# Substitutions in a nanobody against a Pseudomonas DUF2790 protein

The starting design is a 113-residue nanobody (VHH) modelled against a DUF2790 domain-containing protein from Pseudomonas. All structures and binding effects are computed predictions, and none is an experimental measurement.

Target sequence: MKHIKLAMIIAAAMAMPFAMASDLTDKESDRVLHKNQALVQKYAEDHGKPAPQVIKYKYGMEMDIFKVVSVSRPADVCRVVPARITYEDSQGSLNTIEYLVMGTGCRSDG

Starting design: QVQLQESGGGLVQPGGSLRLSCAASGTISRSLLLGWYRQAPGKERELVASILLDGGRNYAESVEGRFTISRDNVKNTLYLQMNSLKPEDTAMYYCRDYTSDSWGQGTQVTVSS

This is the structural model for those sequences.
């Protein structure tokens, strides 16, 4: 099960708060992702599906998006924050992709 | 909130082409995921094509190779180029911006002889 260890390390890093000199903005971002994960967990249970692992987006990654289940809103801060897309693929499996985007708190982009 | 307006639908013969446009009143340059959906009478609304902020594209199997999604962040416009149209492509087509959770009003595409 050696490849599972590597995947768990990546997933754990995504679930981990915030221990660096992180503050209220990191805590807010973590709360948003935890809420999104809870919604996805319930959806998976309601539809008899395994909860998806969180995979980090890589530019150019192919995503077989058949149905979008949820998209987390980026935190309302002016810095790079994580966001998640959860979708069903064409085989009916759930997938969650996490990627980095600029938060929505930058006035100059408005 | 972002307002979305689809255009470019119409009546076309099988094998024909149409280009749908979705104009946004606010910026979509920060939209993480944009999509085209369609809904035929008596069917559920289904995702046809989607495009990520960085340009990654995805298509429903039924339209792969025939439809092309694109976005122009300068013009705040999402496009769907539809080639080799078939009668089963007949539907109301909607654009969606997931970041603002907005839908357009729809544009009808009818493929018939």
């Amino acid at each position: 099960m050696k490849h599972i260890k590597l995947a768990m390390i990546i997933a754990a890093a995504m679930a981990m708060p915030f221990a660096m000199a992180s503050d209220l903005t990191d805590k807010e971002s973590d709360r948003v992702l935890h809420k999104n994960q809870a919604l996805v967990q319930k959806y998976a249970e309601d539809h008899g599906k395994p909860a998806p692992q969180v995979i980090k987006y890589k530019y150019g990654m192919e995503m077989d998006i058949f149905k979008v289940v949820s998209v987390s809103r980026p935190a309302d801060v002016c810095r790079v924050v994580p966001a998640r897309i959860t979708y069903e693929d064409s085989q009916g499996s759930l997938n969650t992709i996490e990627y980095l985007v600029m938060g929505t708190g930058c006035r100059s982009d408005g | 909130q972002v307002q979305l307006q689809e255009s470019g639908g119409g009546l076309v013969q099988p094998g024909g082409s149409l280009r749908l446009s979705c104009a946004a009143s606010g910026t979509i340059s920060r939209s993480l995921l944009l999509g085209w959906y369609r809904q035929a009478p008596g069917k559920e609304r289904e995702l046809v094509a989607s495009i990520l902020l960085d340009g990654g594209r995805n298509y429903a199997e039924s339209v792969e190779g025939r439809f092309t999604i694109s976005r122009d962040n300068v013009k705040n416009t999402l496009y769907l180029q539809m080639n080799s149209l078939k009668p089963e492509d007949t539907a109301m087509y909607y654009c969606r911006d997931y970041t603002s959770d907005s839908w357009g009003q729809g544009t009808q595409v009818t493929v018939s002889s």

Numbering is sequential along each chain and follows no antibody scheme. In the nanobody's CDR1, L32 rests against target Y99, and L33 against target I65 and I85. Framework L47 also meets target I65. In CDR2, L52 contacts target M63, D54 lies against target Y57 and Y59 with a hydrogen bond to Y57, and N58 hydrogen-bonds to the backbone of target M63 and I65. In CDR3, Y98 covers target V68 and V71.

Every substitution is in the nanobody. Each variant is made from, and compared with, the working design, meaning the best one up to that point.

## 1. T27K

T27K is computed to be neutral. In CDR1, T27 has no lasting contact with the target, whereas the longer lysine reaches target D109 and hydrogen-bonds to its backbone. A bond made by an exposed, flexible side chain may be worth little, and the starting design remains the working design.

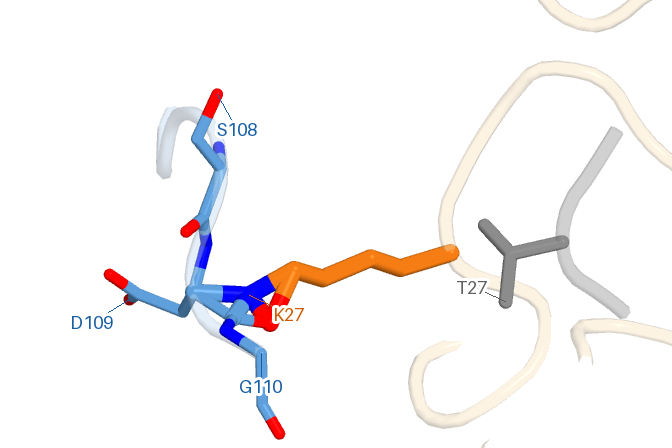
T27K near target S108, D109 and G110, with the old side chain gray, the new one orange and target residues blue. Each close-up shows one of several predicted models, with close polar atoms joined by dashes; the text counts only contacts that most of the models share.

## 2. L34M and Y98H

Together, L34M and Y98H give a predicted gain. CDR1 position 34 makes no steady target contact as leucine or methionine. In CDR3, histidine keeps the tyrosine's contacts with target V68 and V71, so a smaller ring can cover these valines. The unchanged contacts do not explain the gain, and neither substitution can be credited alone. Both enter the working design.

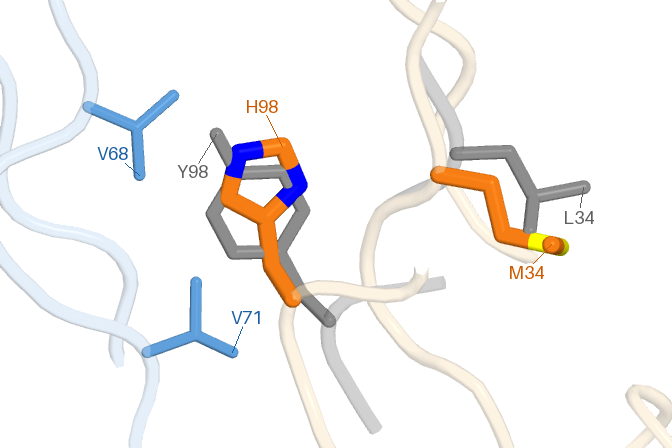
Y98H and L34M, with target V68 and V71.

## 3. S50T and D54N

The CDR2 pair S50T and D54N is computed to be unfavorable. Beforehand, S50 grazes target I65, while D54 hydrogen-bonds to target Y57 and lies against Y59. The variant's placement is uncertain. Either the added branch at 50 or the lost charge at 54 could be responsible, and neither is kept.

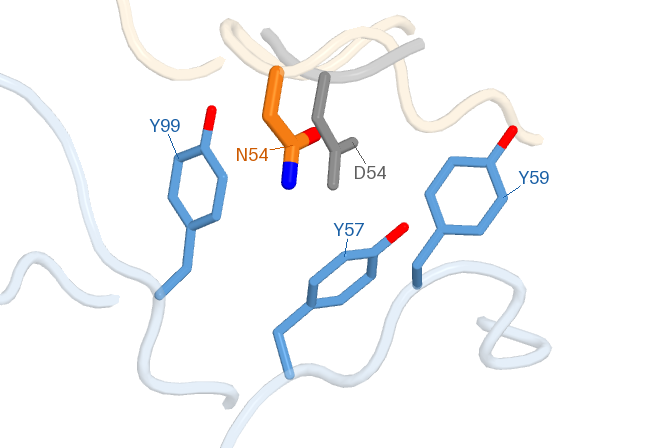
D54N with target Y57, Y59 and Y99.

## 4. L32A

L32A leaves predicted binding about the same. Alanine at this CDR1 position still contacts target Y99, suggesting that the leucine's full length is not required. The working design retains L32.

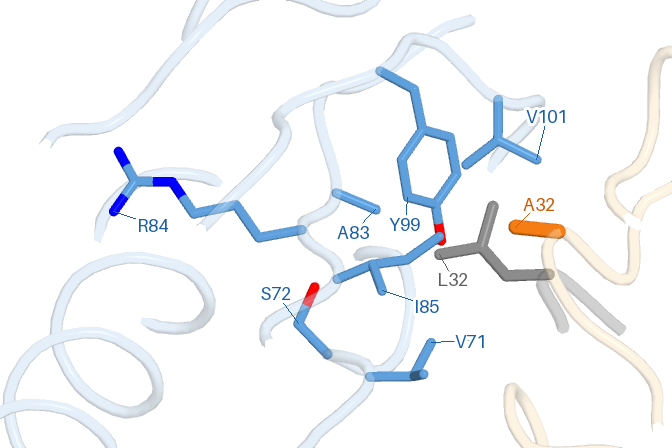
L32A among target V71, I85, Y99 and V101.

## 5. L52Q

A large predicted loss follows L52Q, which is discarded. In CDR2, L52 sits against target M63, and with glutamine the complex cannot be modelled reliably. An amide probably suits the nonpolar methionine poorly, since it gives up contact with water without gaining a hydrogen-bond partner.

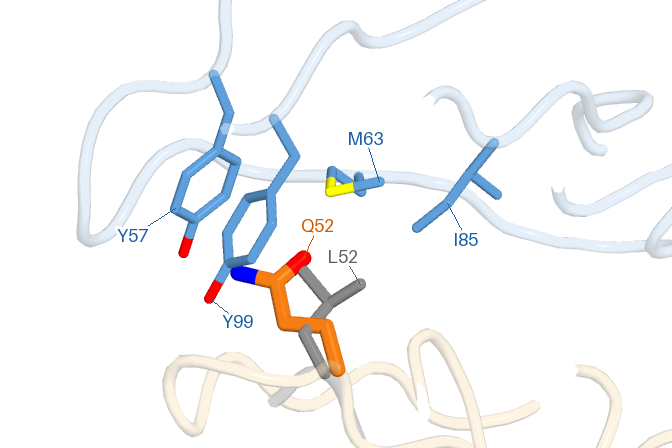
L52Q laid onto the earlier design's pose, with target Y57, M63, I85 and Y99.

## 6. L33Q

L33Q is computed to be strongly unfavorable. In the working design, this CDR1 leucine nestles against target I85, a hydrophobic strand residue. The glutamine variant has no dependable placement, plausibly because it puts a polar group into an aliphatic contact. L33 stays.

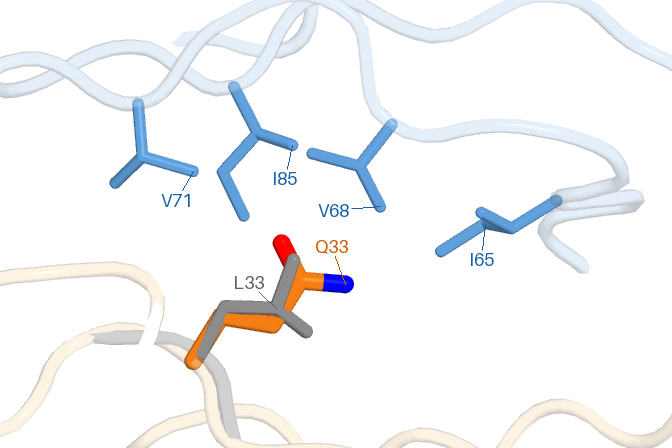
L33Q laid onto the earlier design's pose, with target I65, V68, V71 and I85.

## 7. L32Y

For L32Y, the result is a large predicted loss. Leucine contacts target Y99, but tyrosine leaves the binding arrangement unresolved. Because alanine is tolerated here, the likely problem is too little room for a rigid ring and its hydroxyl. The substitution is dropped.

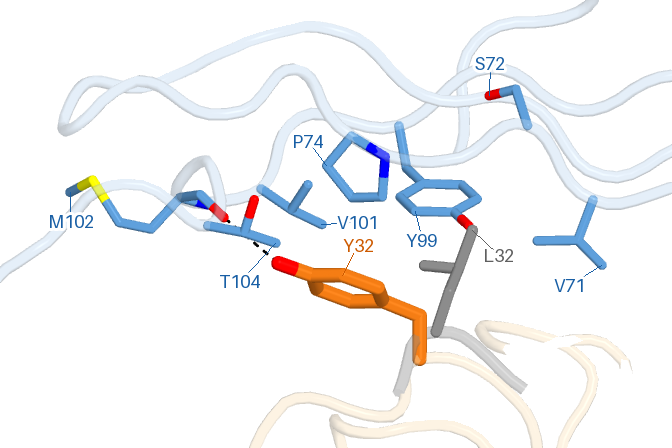
L32Y with target V71, P74, Y99 and V101.

## 8. L52E

L52E is also computed to be highly unfavorable and is not retained. A carboxylate replaces the leucine beside target M63, and no reliable complex emerges. Like the glutamine result, this suggests that the site resists polar groups, whether charged or neutral.

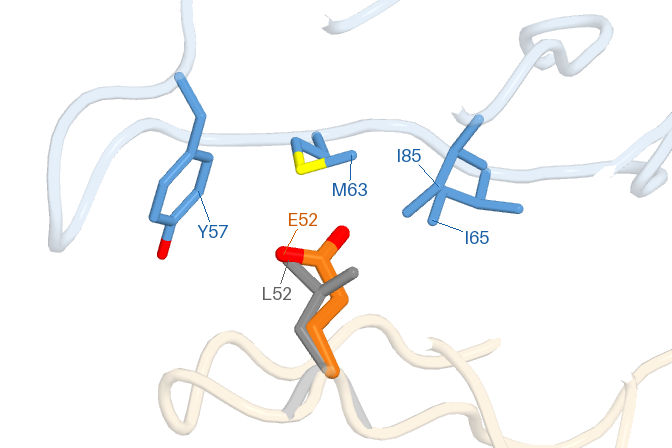
L52E laid onto the earlier design's pose, with target Y57, M63, I65 and I85.

## 9. L32Y and N58L

Combining L32Y with N58L produces a large predicted loss. L32 ordinarily meets target Y99, and N58 hydrogen-bonds to the backbone of target M63 and I65. The variant cannot be placed with confidence. Leucine cannot form those bonds, but L32Y is already damaging alone, so this pair reveals little about position 58. Neither is kept.

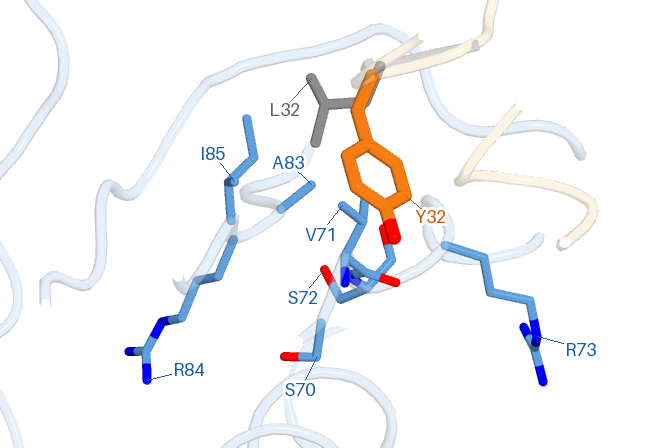
L32Y laid onto the earlier design's pose, with target V71, S72, R73 and I85.

## 10. G56P

G56P is computed to be unfavorable. G56 has no steady target contact, yet the proline variant's position on the target is uncertain, so direct contacts do not explain the result. Proline restricts the backbone and may distort CDR2 between the contacting residues D54 and N58. Glycine is retained.

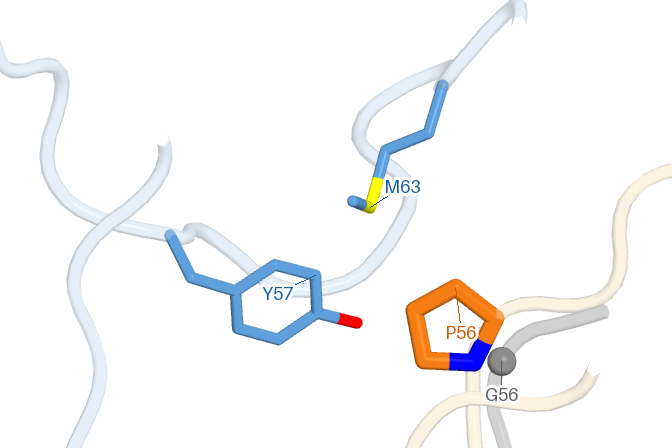
G56P with target Y57 and M63.

## 11. S50L and T99Y

S50L with T99Y brings no clear predicted change. In CDR2, S50 only brushes target I65, whereas leucine lies against target I65 and V68. In CDR3, T99 lightly touches target R73 and P74, and its tyrosine replacement rests on P74. The fuller contact yields no net benefit, although opposing effects could cancel. The working design is unchanged.

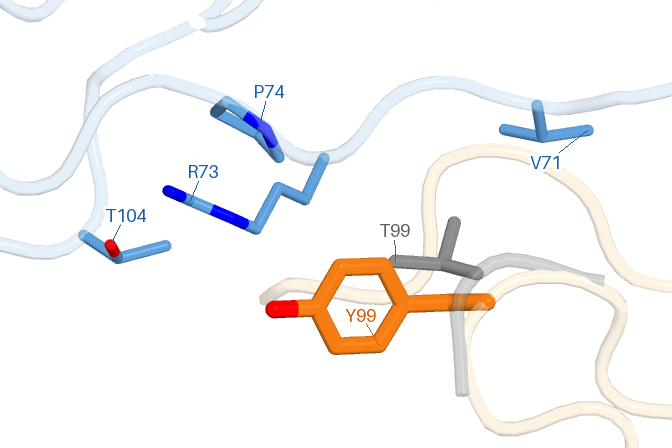
T99Y with target V71, R73, P74 and T104.

## 12. S50G and N58R

A large predicted loss accompanies S50G and N58R, and both are discarded. S50 has only a glancing contact with target I65, while N58 bonds to the backbone of target M63 and I65. No trustworthy placement is found for the variant. Arginine may be too long to reproduce the asparagine's bonds, though added flexibility from glycine could also contribute.

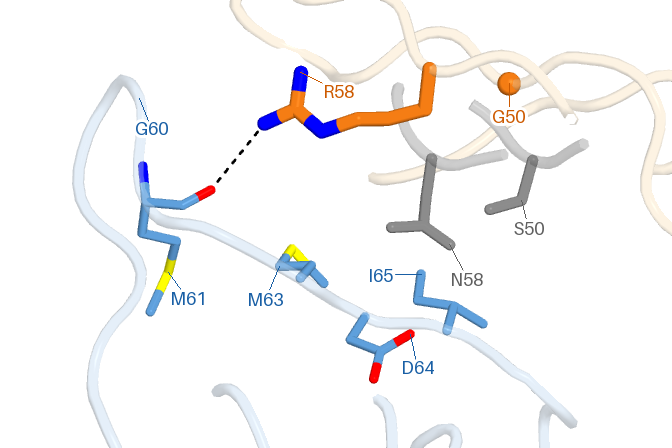
N58R and S50G, with target M61, M63, D64 and I65.

## 13. R30G

R30G is computed to be favorable and joins the working design. In CDR1, R30 has no persistent target contact, and glycine only skims target V101. New contacts appear in CDR3, where nanobody T99 hydrogen-bonds to target Y99 and nanobody D101 meets target V71. Removing a long, charged side chain, or freeing the backbone, may let the loops settle closer to the target.

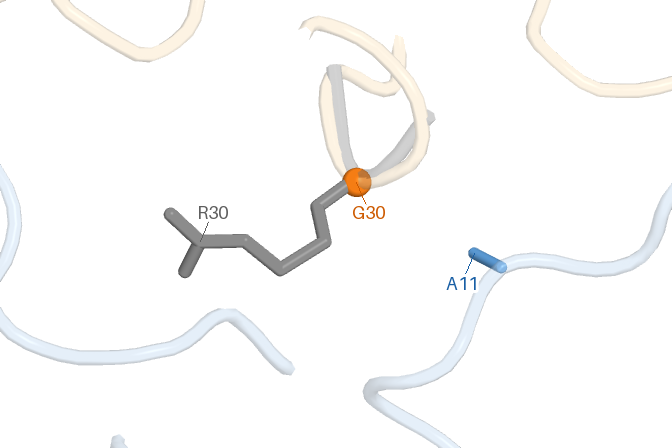
R30G with target A11, the old binder laid onto the new pose.

## 14. L52F

With L52F comes a large predicted loss. The leucine's contact with target M63 gives way to an unresolved complex, even though phenylalanine is hydrophobic. Taken with the glutamine and glutamate results, this suggests that the site selects for leucine's size and shape as well as its nonpolar character. L52 remains.

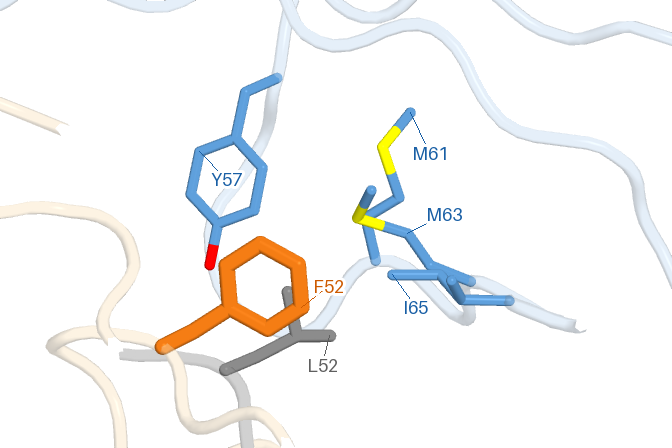
L52F with target Y57, M61, M63 and I65.

## 15. R57T

R57T yields a predicted gain and is carried forward. Neither arginine nor threonine at this CDR2 position contacts the target steadily, but nanobody T99 now rests against target P74. The effect appears indirect, perhaps through loop shape or reduced positive charge, and the local contacts do not settle the cause.

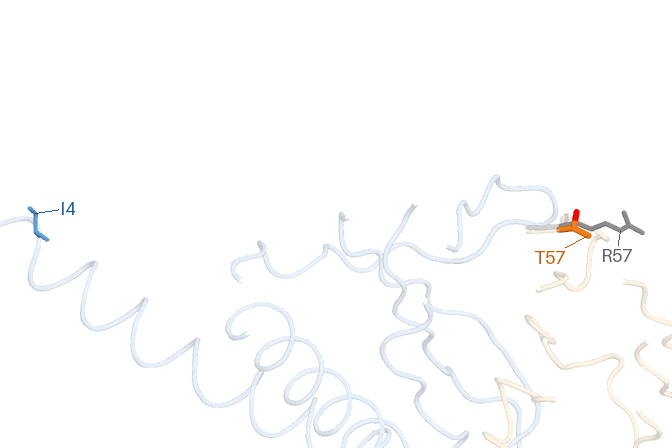
R57T with target I4.

## 16. L32R

L32R is computed to be strongly unfavorable and is set aside. L32 now lies among target Y57, I85 and Y99, and the arginine variant has no reliable placement. A long, charged side chain probably fits poorly in this largely nonpolar space. A size limit would account for alanine being tolerated while tyrosine and arginine are not.

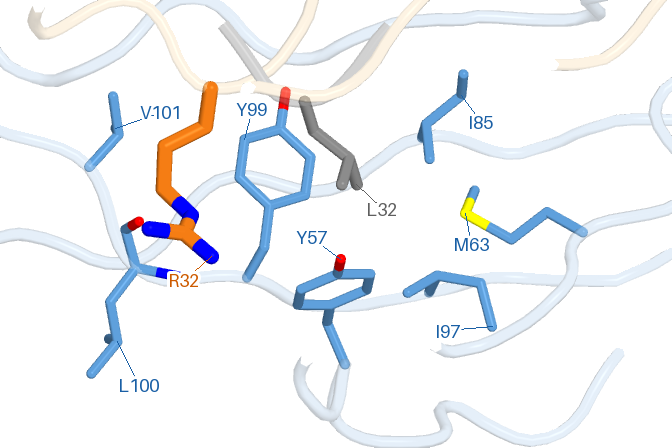
L32R with target Y57, I85, I97 and Y99.

## 17. D54W and S100Q

D54W and S100Q together cause a large predicted loss. In the working design, D54 lies against target Y59 and hydrogen-bonds to the backbone of target G60, while S100 in CDR3 grazes target R73. The variant's arrangement is uncertain. Tryptophan could crowd the target loop and forfeit the bond, but the glutamine's share is unknown. Neither is adopted.

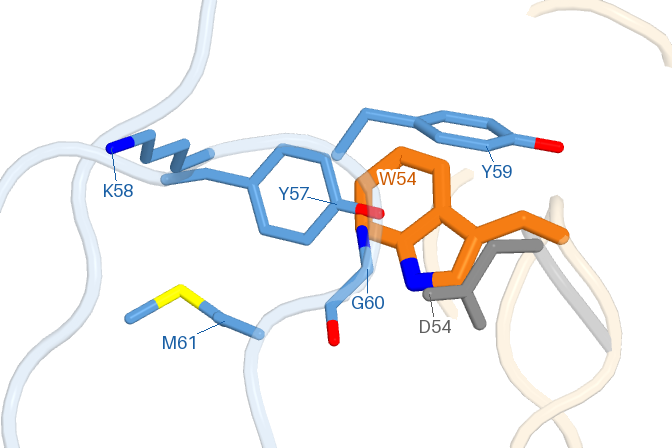
D54W laid onto the earlier design's pose, with target Y57, Y59, G60 and M61.

## 18. N58L

On its own, N58L is computed to be highly unfavorable. N58 contacts target D64 and I65 and hydrogen-bonds to the backbone of target M63 and I65. With leucine, the complex is no longer well defined. Since the side chains are similar in size, the loss points to the amide's hydrogen bonds, a reading consistent with both earlier variants at 58. N58 is kept.

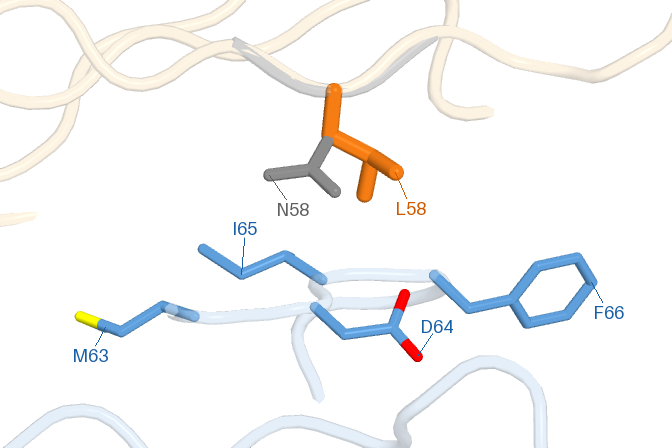
N58L laid onto the earlier design's pose, with target M63, D64, I65 and F66.

## 19. D54G and D101N

The pairing of D54G and D101N results in a large predicted loss. D54 engages target Y59 and the G60 backbone, while nanobody D101 contacts target V71 and forms a salt bridge with target R73. The variant cannot be positioned reliably. Glycine removes one side chain and asparagine neutralizes the other, so either could explain the loss. Both aspartates stay.

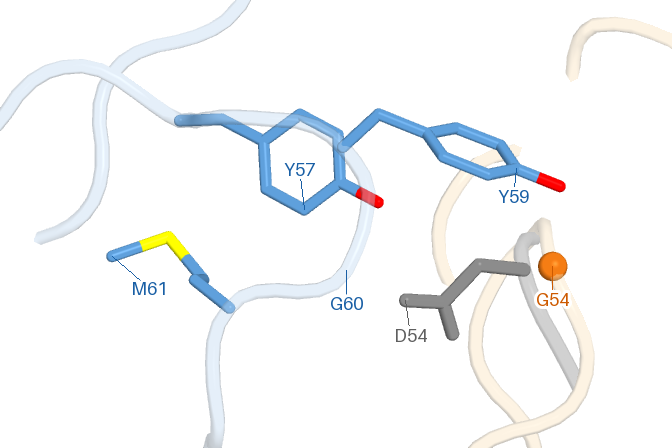
D54G laid onto the earlier design's pose, with target Y57, Y59, G60 and M61.

## Final design and what the target favors

The best design is variant 15, which carries R30G, L34M, R57T and Y98H. It shows a large predicted gain over the start, and its interface is modelled with confidence.

Final design: QVQLQESGGGLVQPGGSLRLSCAASGTISGSLLMGWYRQAPGKERELVASILLDGGTNYAESVEGRFTISRDNVKNTLYLQMNSLKPEDTAMYYCRDHTSDSWGQGTQVTVSS

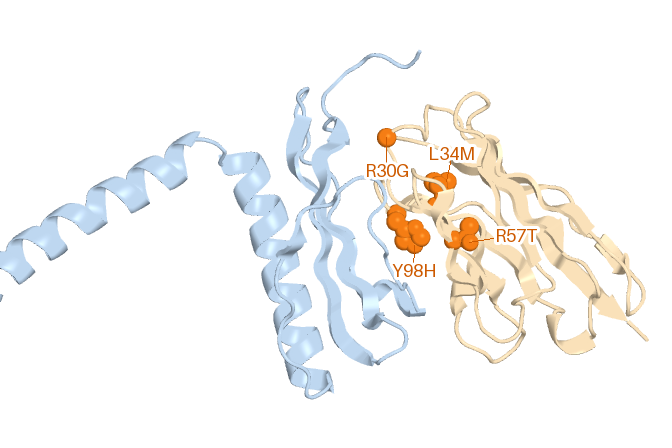
The whole final complex, with the target pale blue, the binder pale orange and side chains that differ from the start as orange spheres.

The predictions favor compact aliphatic side chains at the center of the interface: nanobody L32 among target Y57, I85 and Y99, L33 against target I65 and I85, and L52 against target M63. Position 32 also accepts alanine in an earlier working design.

Around this center, they favor short polar side chains matched to specific partners. Nanobody N58 bonds to the backbone of target M63 and I65, D54 bonds to the backbone of target G60, and D101 pairs with target R73. The evidence is firmest for N58, because the aspartates are changed only in double substitutions. Nanobody H98 covers target V68 and V71, while T99 contacts target P74 and V101 and bonds to target Y99.

At nanobody positions 30 and 57, glycine and threonine respectively are preferred to arginine, apparently through indirect effects, whereas added contact at 27, or at 50 and 99 together, brings no predicted benefit. The predictions argue against tyrosine or arginine at 32, glutamine at 33, polar or bulky aromatic replacements at 52, proline at 56, and loss of the amide at 58.